User: The target is a DUF4145 domain-containing protein from Streptomyces.

Target sequence: MKLPDSCPAPVKDRVQDAARVIWADAGSAANRLRSAIEELLTAQKIPRTKLVTRRGPAQVKRRLRLSTQARIEILRSKESEAADLLEAVKWIGNSGSHEGSVTVEDVLNGVVLLEHALHTLYDRRAKDLAKIAKQINNRKGPVRDPKEKTGKR

Starting minibinder: MSRFSSSDSAEDRRSFTMLERMLEFLEISLEYLEQNSQVNKARIRKVLAEMRAFLKKIENRSSPEMLKDPEFQELLRRIRELLDKLEKFAS

Folding the sequences together gives this model.
């Protein structure tokens, strides 16, 4: 399996479902890719709703459901490359719901894009190195073990 | 020594990745279809035709260098083998 080892199980399940249902039609497979995106956004802790305050003397709060695109935009603030890839998969999946036909090639391309987004989000080695780099840049020097920083003796 | 291949190298890499995903789909499909006799065989044959057409498209757009690559040829061989098995299943 080419999906990352740390891939959330619900996302992996939706991708495998796409391979199973493609034999009924490619549109059904594309819909499974849309479901995979939604599971991935949930696994990334992207909220499904947000609170908004109505203008007015009462300041009433409402909970609005966020669209998939709005959730992708929230992800984009932290993971721009993954968000770009997921948006592309979303457009492929949306084509399966419209009069335009989705081919097997379109589904496979969507899987490739989704796999790359998953690697971007769950490649621990690159993320660990990026964190170390940020720590060094923030303190403008080598990162020290907290026990070493206490320097007792 | 020039290692920067042309744009052909980038497209070849995308083609190789697409075929790797296709192989994974076919492996899952064979396992699933062997366990589920409910799937309409006429639909399977239609989807197989689409997969064979896509495979031919990849071959036609691949550079001569990629077509000679042993890993690429092994990937094509495995894909064709699975397509043949699925076609026999749907016959």
């Amino acid at each position: 399996m080419k999906l990352p080892d740390s891939c959330p199980a619900p996302v992996k399940d939706r991708v495998q479902d796409a391979a199973r249902v493609i034999w009924a039609d490619a549109g059904s497979a594309a819909n499974r890719l849309r479901s995979a995106i939604e599971e991935l956004l949930t696994a990334q802790k992207i909220p499904r709703t947000k609170l908004v305050t109505r203008r007015g003397p009462a300041q009433v709060k409402r909970r609005l459901r966020l669209s998939t695109q709005a959730r992708i935009e929230i992800l984009r603030s932290k993971e721009s490359e993954a968000a770009d890839l997921l948006e592309a998969v979303k457009w492929i999946g949306n084509s399966g719901s419209h009069e335009g036909s989705v081919t097997v090639e379109d589904v496979l391309n969507g899987v490739v894009l989704l796999e790359h987004a998953l690697h971007t989000l769950y490649d621990r080695r690159a993320k660990d190195l990026a964190k170390i780099a940020k720590q060094i840049n923030n303190r403008k020097g080598p990162v020290r073990d907290p026990k070493e920083k206490t320097g007792k003796r | 020594m020039s290692r920067f291949s042309s744009s052909d190298s980038a497209e070849d890499r995308r083609s190789f990745t697409m075929l790797e995903r296709m192989l994974e789909f076919l492996e899952i499909s064979l396992e699933y279809l062997e366990q589920n006799s409910q799937v309409n065989k006429a639909r399977i044959r239609k989807v197989l035709a689409e997969m064979r057409a896509f495979l031919k498209k990849i071959e036609n757009r691949s550079s001569p260098e990629m077509l000679k690559d042993p890993e690429f040829q092994e990937l094509l061989r495995r894909i064709r083998e699975l397509l043949d098995k699925l076609e026999k299943f749907a016959s």

All structures and binding outcomes here are computed, not measured.

Should I expect F25L/I44V in the binder to change binding?

Advisor: No, predicted binding stays about the same. On binder helix 2, Phe25 lies against the target's Ala18, Ala19, Ile22, Val107, Leu108 and Val111, while leucine keeps only Ala19. On helix 3, valine meets target Trp23 as Ile44 does. The contacts don't explain why the lost packing costs so little. Neither mutation is kept.

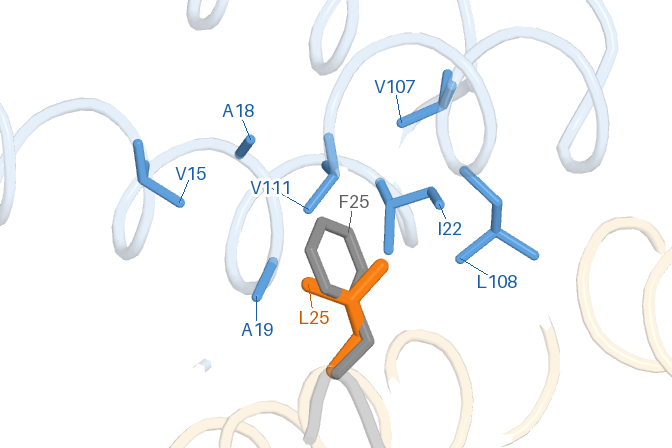
F25L near target Ala19, Ile22 and Leu108, with the old side chain gray, the new one orange and target residues blue. These views use one predicted model apiece and draw its polar contacts as dashes; the discussion ignores those that don't recur across predictions.

User: Is M22G likely to hurt the interaction?

Advisor: No, it is predicted to help. Met22, on helix 2, rests against target Leu108, which glycine only grazes. Binder Phe25 gains target Val15, though binder Arg21 loses some packing. Removing the side chain may let the helix settle more comfortably. This variant becomes the parent sequence.

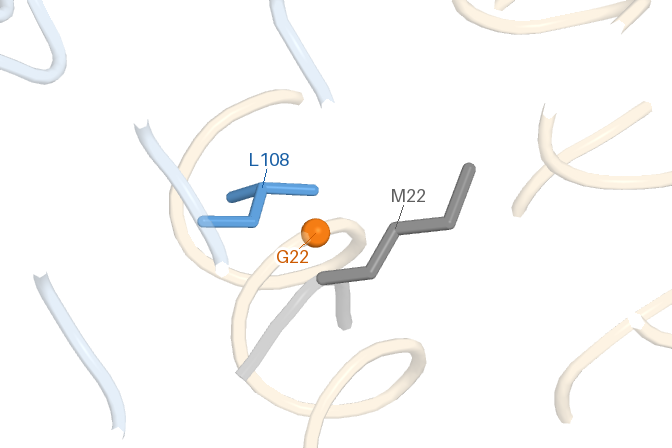
M22G beside target Leu108.

User: Is S29T worth pursuing?

Advisor: Not for binding, which is predicted to be about unchanged. At this helix 2 position, both hydroxyl-bearing residues hydrogen-bond to the target's Ala19 backbone and touch its Trp23. Ser29 stays.

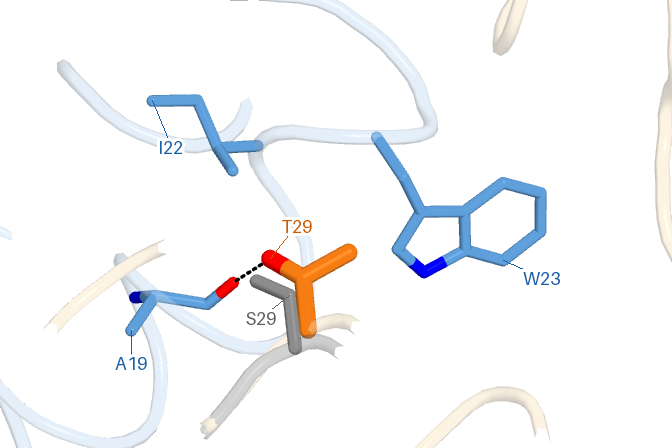
S29T near target Ala19 and Trp23, with the old binder superimposed on the new pose.

User: Does T17A/R21F tend to improve or spoil binding?

Advisor: It improves predicted binding. Both sit on helix 2, and alanine keeps Thr17's contact with target Val112. Arg21 touches target Met1 and Val111 and forms a salt bridge with Glu115. Phenylalanine gives up that bridge but also packs against Lys2, Leu3 and Val112, while binder Glu20 and Glu24 pick up target Lys2. The ring plausibly suits this largely nonpolar patch, though the mutations aren't separated here. Both join the parent sequence.

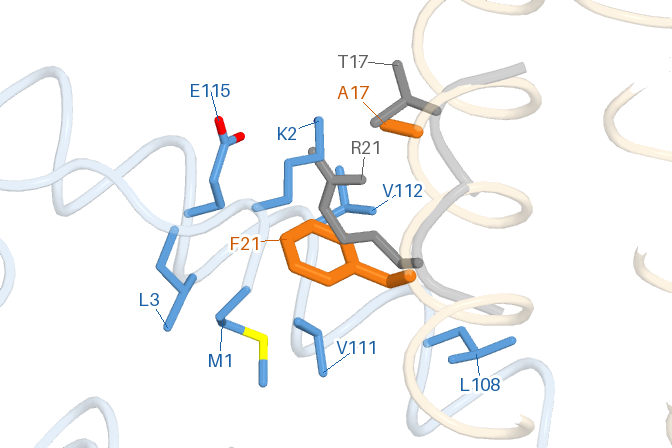
T17A/R21F near target Lys2, Leu3, Val111, Val112 and Glu115.

User: Would E24R/F25L leave binding intact?

Advisor: No, predicted binding is far worse. Glu24, on helix 2, hydrogen-bonds to the backbone of target Met1 and Lys2, whereas arginine finds no lasting partner. Leu25 keeps only target Ala19 and Ile22, and binder Phe21 loses Lys2 and Leu3. Since F25L was tolerated earlier, a positive charge near the target's N-terminus is suspect, but the parent sequence has changed since then. Both are dropped.

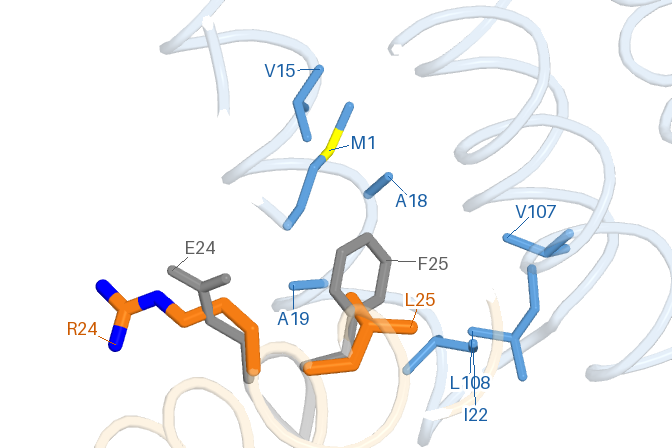
E24R/F25L near target Met1, Ala19 and Ile22.

User: Is Y32D likely to weaken the interaction?

Advisor: No, the prediction is about the same. Tyr32, on helix 2, leans on target Arg20. Aspartate hardly reaches it, despite the opposite charge, suggesting this contact contributes little. Tyr32 stays.

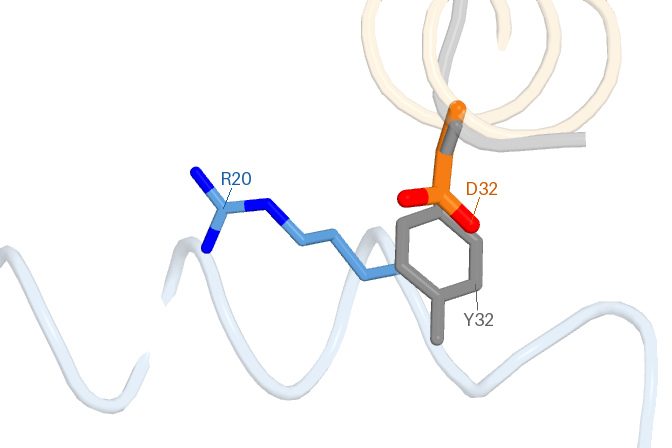
Y32D beside target Arg20.

User: Is the I28Y variant worth pursuing?

Advisor: No, it is predicted to bind worse. Ile28, on helix 2, sits against target Ala19 and Arg20. Tyrosine keeps Ala19, reaches Met1 and hydrogen-bonds to Gln16, but loses Arg20. The added contacts don't pay off, perhaps because the ring fits less well. Ile28 stays.

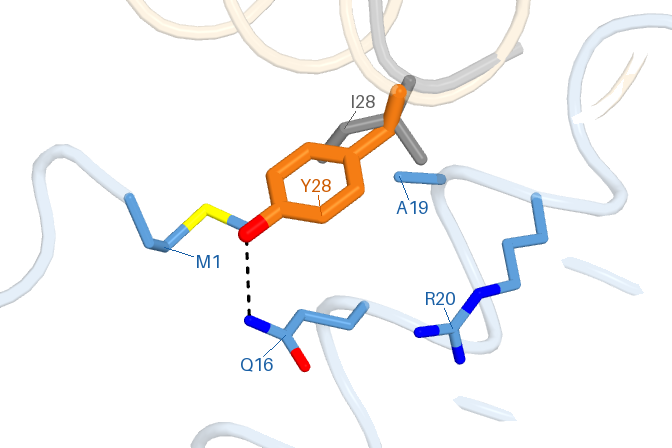
I28Y among target Met1, Gln16, Ala19 and Arg20.

User: Does M51L/R61V improve or spoil binding?

Advisor: It spoils predicted binding. On helix 3, Met51 touches target Leu108, while branched leucine meets Val104 instead. Arg61 brushes target Glu105, and valine makes no persistent contact. Binder Arg14 also loses its hydrogen bond to target Asn109, although other contacts form. The interface may shift, but neither mutation can be blamed alone, and neither is kept.

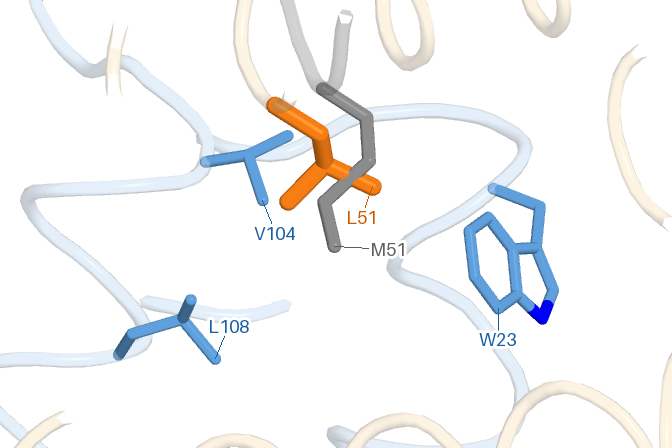
M51L near target Trp23, Val104 and Leu108.

User: Should I expect R43I to change binding?

Advisor: Yes, for the worse, by prediction. Arg43, on helix 3, contacts target Ala24 and forms a salt bridge with Asp25. Isoleucine keeps only Ala24, so the lost charge pairing is a likely cause. Arg43 stays.

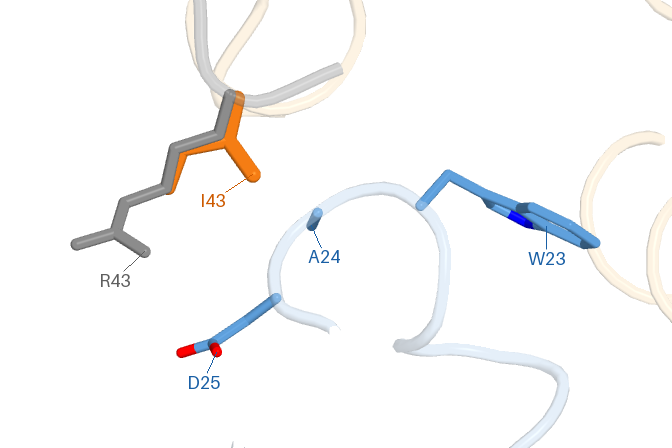
R43I near target Ala24 and Asp25.

User: Is R14K/F25N likely to hurt?

Advisor: Yes, predicted binding is far worse. In the parent sequence, Arg14 on helix 2 hydrogen-bonds to target Asn109, and Phe25 fills a hydrophobic patch between target helices. The variant cannot be placed reliably, so its contacts are unknown. Polar asparagine probably suits that patch poorly, but lysine may contribute too. Both are dropped.

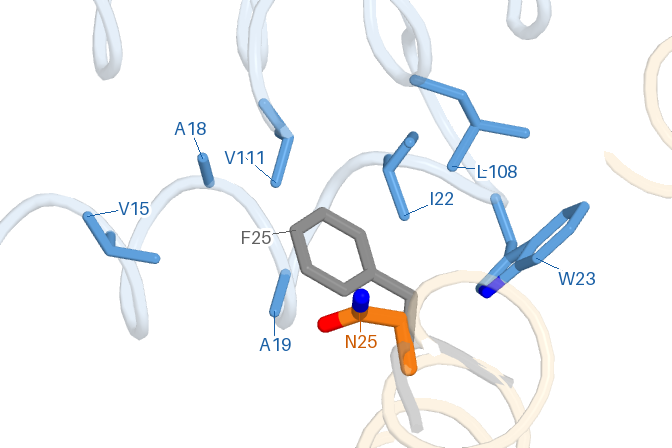
F25N near target Val15, Ala19, Ile22, Leu108 and Val111.

User: Is Y32H worth pursuing?

Advisor: Not for binding, as the prediction barely moves. Histidine's ring lies against target Arg20 as tyrosine's does. Together with the aspartate result, this suggests a tolerant position. The parent sequence is unchanged.

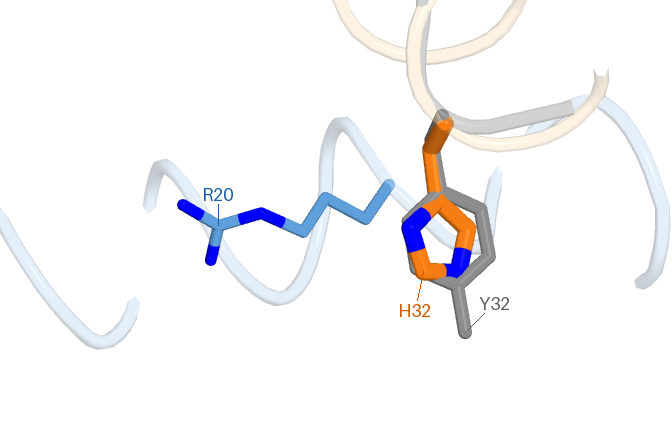
Y32H beside target Arg20.

User: Does R14N/E24K tend to help or harm binding?

Advisor: It harms predicted binding. The shorter Asn14 loses arginine's hydrogen bond to target Asn109. Lys24 still touches target Met1 but, unlike glutamate, cannot accept backbone hydrogen bonds from Met1 and Lys2. Either loss could matter, and neither mutation is kept.

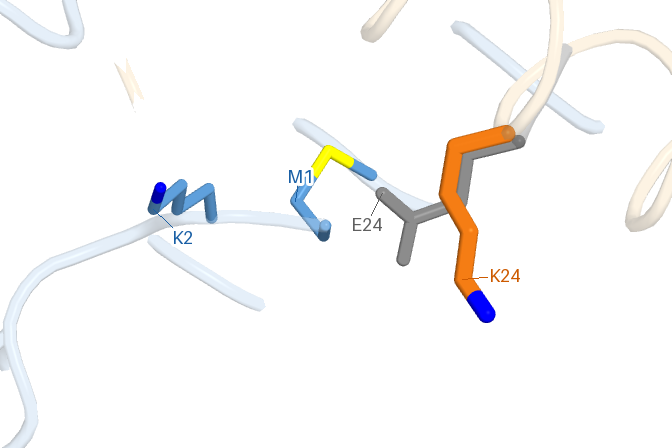
E24K near target Met1 and Lys2.

User: Would E24Q leave binding intact?

Advisor: Yes, it is expected to. Glutamine loses the hydrogen bond to target Met1 but keeps the one to Lys2's backbone and packs against both residues. Accepting a hydrogen bond may matter more here than a negative charge. Glu24 stays.

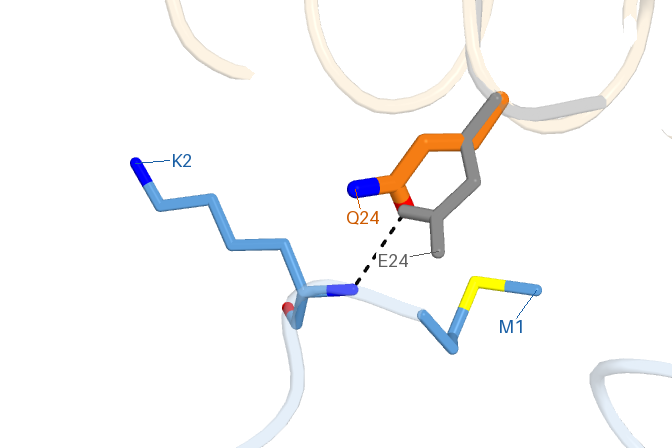
E24Q near target Met1 and Lys2.

User: Is E50N likely to hurt the interaction?

Advisor: No, it is predicted to help. Glu50, on helix 3, touches target Thr103 and hydrogen-bonds to Val104's backbone. Asparagine instead bonds to Trp23's backbone and rests against Val104. The binder's Gly22 backbone gains a hydrogen bond to target Trp23, and Ser29 gains one to target Arg20's backbone, though some helix 2 packing is lost. The shorter, neutral side chain may allow a closer fit around Trp23. This becomes the parent sequence.

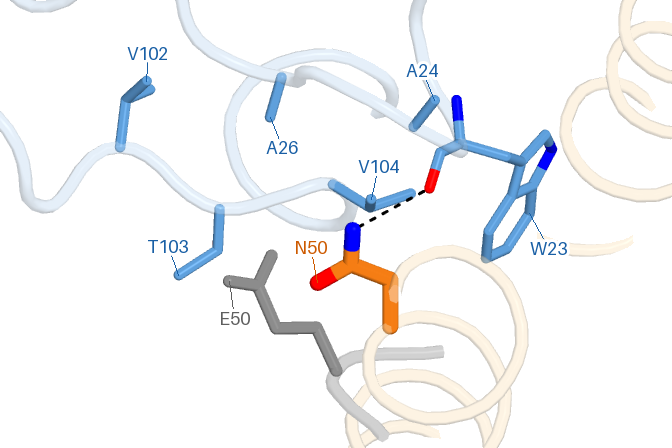
E50N near target Trp23, Thr103 and Val104.

User: Is the F21R variant worth pursuing?

Advisor: No, it is predicted to bind far worse. Arginine restores the salt bridge to target Glu115, but loses Leu3 and Val112 and puts positive charge beside Lys2. Hydrogen bonds from binder Gly22 and Glu24 also disappear. This single reversal supports Phe21 as a source of the earlier gain, and it stays.

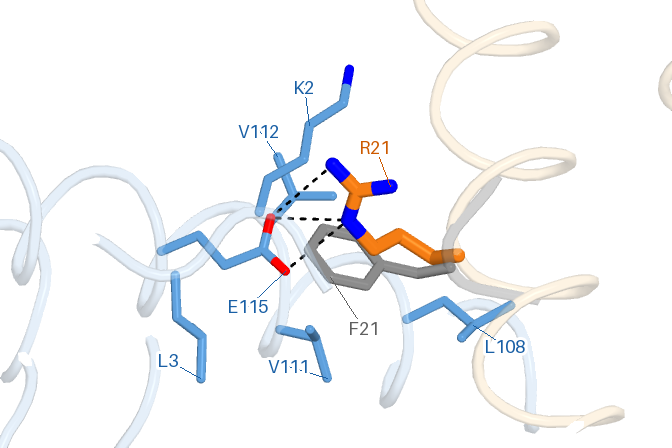
F21R among target Lys2, Leu3, Val112 and Glu115.

User: Does R61N improve or spoil binding?

Advisor: Neither, by prediction. Arg61 now forms a salt bridge with target Glu105, and asparagine replaces it with a hydrogen bond, apparently an adequate substitute. Arg61 stays.

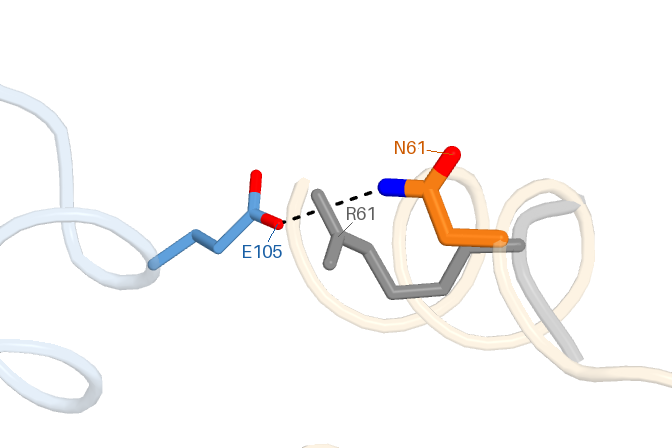
R61N beside target Glu105.

User: Which design is best overall, and what does this target want?

Advisor: The best carries T17A/R21F/M22G/E50N. It is predicted to bind far better than the start, with a confidently modelled interface.

Final sequence: MSRFSSSDSAEDRRSFAMLEFGLEFLEISLEYLEQNSQVNKARIRKVLANMRAFLKKIENRSSPEMLKDPEFQELLRRIRELLDKLEKFAS

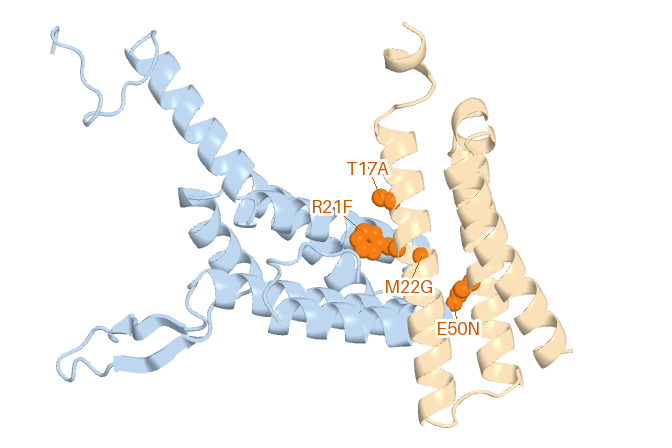
The final complex, with the target pale blue, the binder pale orange and side chains differing from the start as orange spheres.

The predictions favor a hydrophobic face on binder helix 2. Position 21 suits an aromatic ring against target Leu3, Val111 and Val112. Phe25 covers target Val15, Ala19, Ile22 and Leu108, although leucine was tolerated early on, and position 28 prefers isoleucine to tyrosine.

Around target Trp23, which binder Leu26, Val47, Met51 and Phe54 pack against, they favor glycine at 22, a small hydroxyl side chain at 29 and asparagine at 50. At the edges, they favor glutamate or glutamine at 24 for the target's N-terminal backbone, and arginine at 43. Positions 32 and 61 appear more forgiving.

They argue against arginine at 21, isoleucine at 43 and tyrosine at 28. Positive charge at 24, asparagine at 25, replacing Arg14 and the M51L/R61V pair also look unfavorable, though that evidence comes only from combined mutations.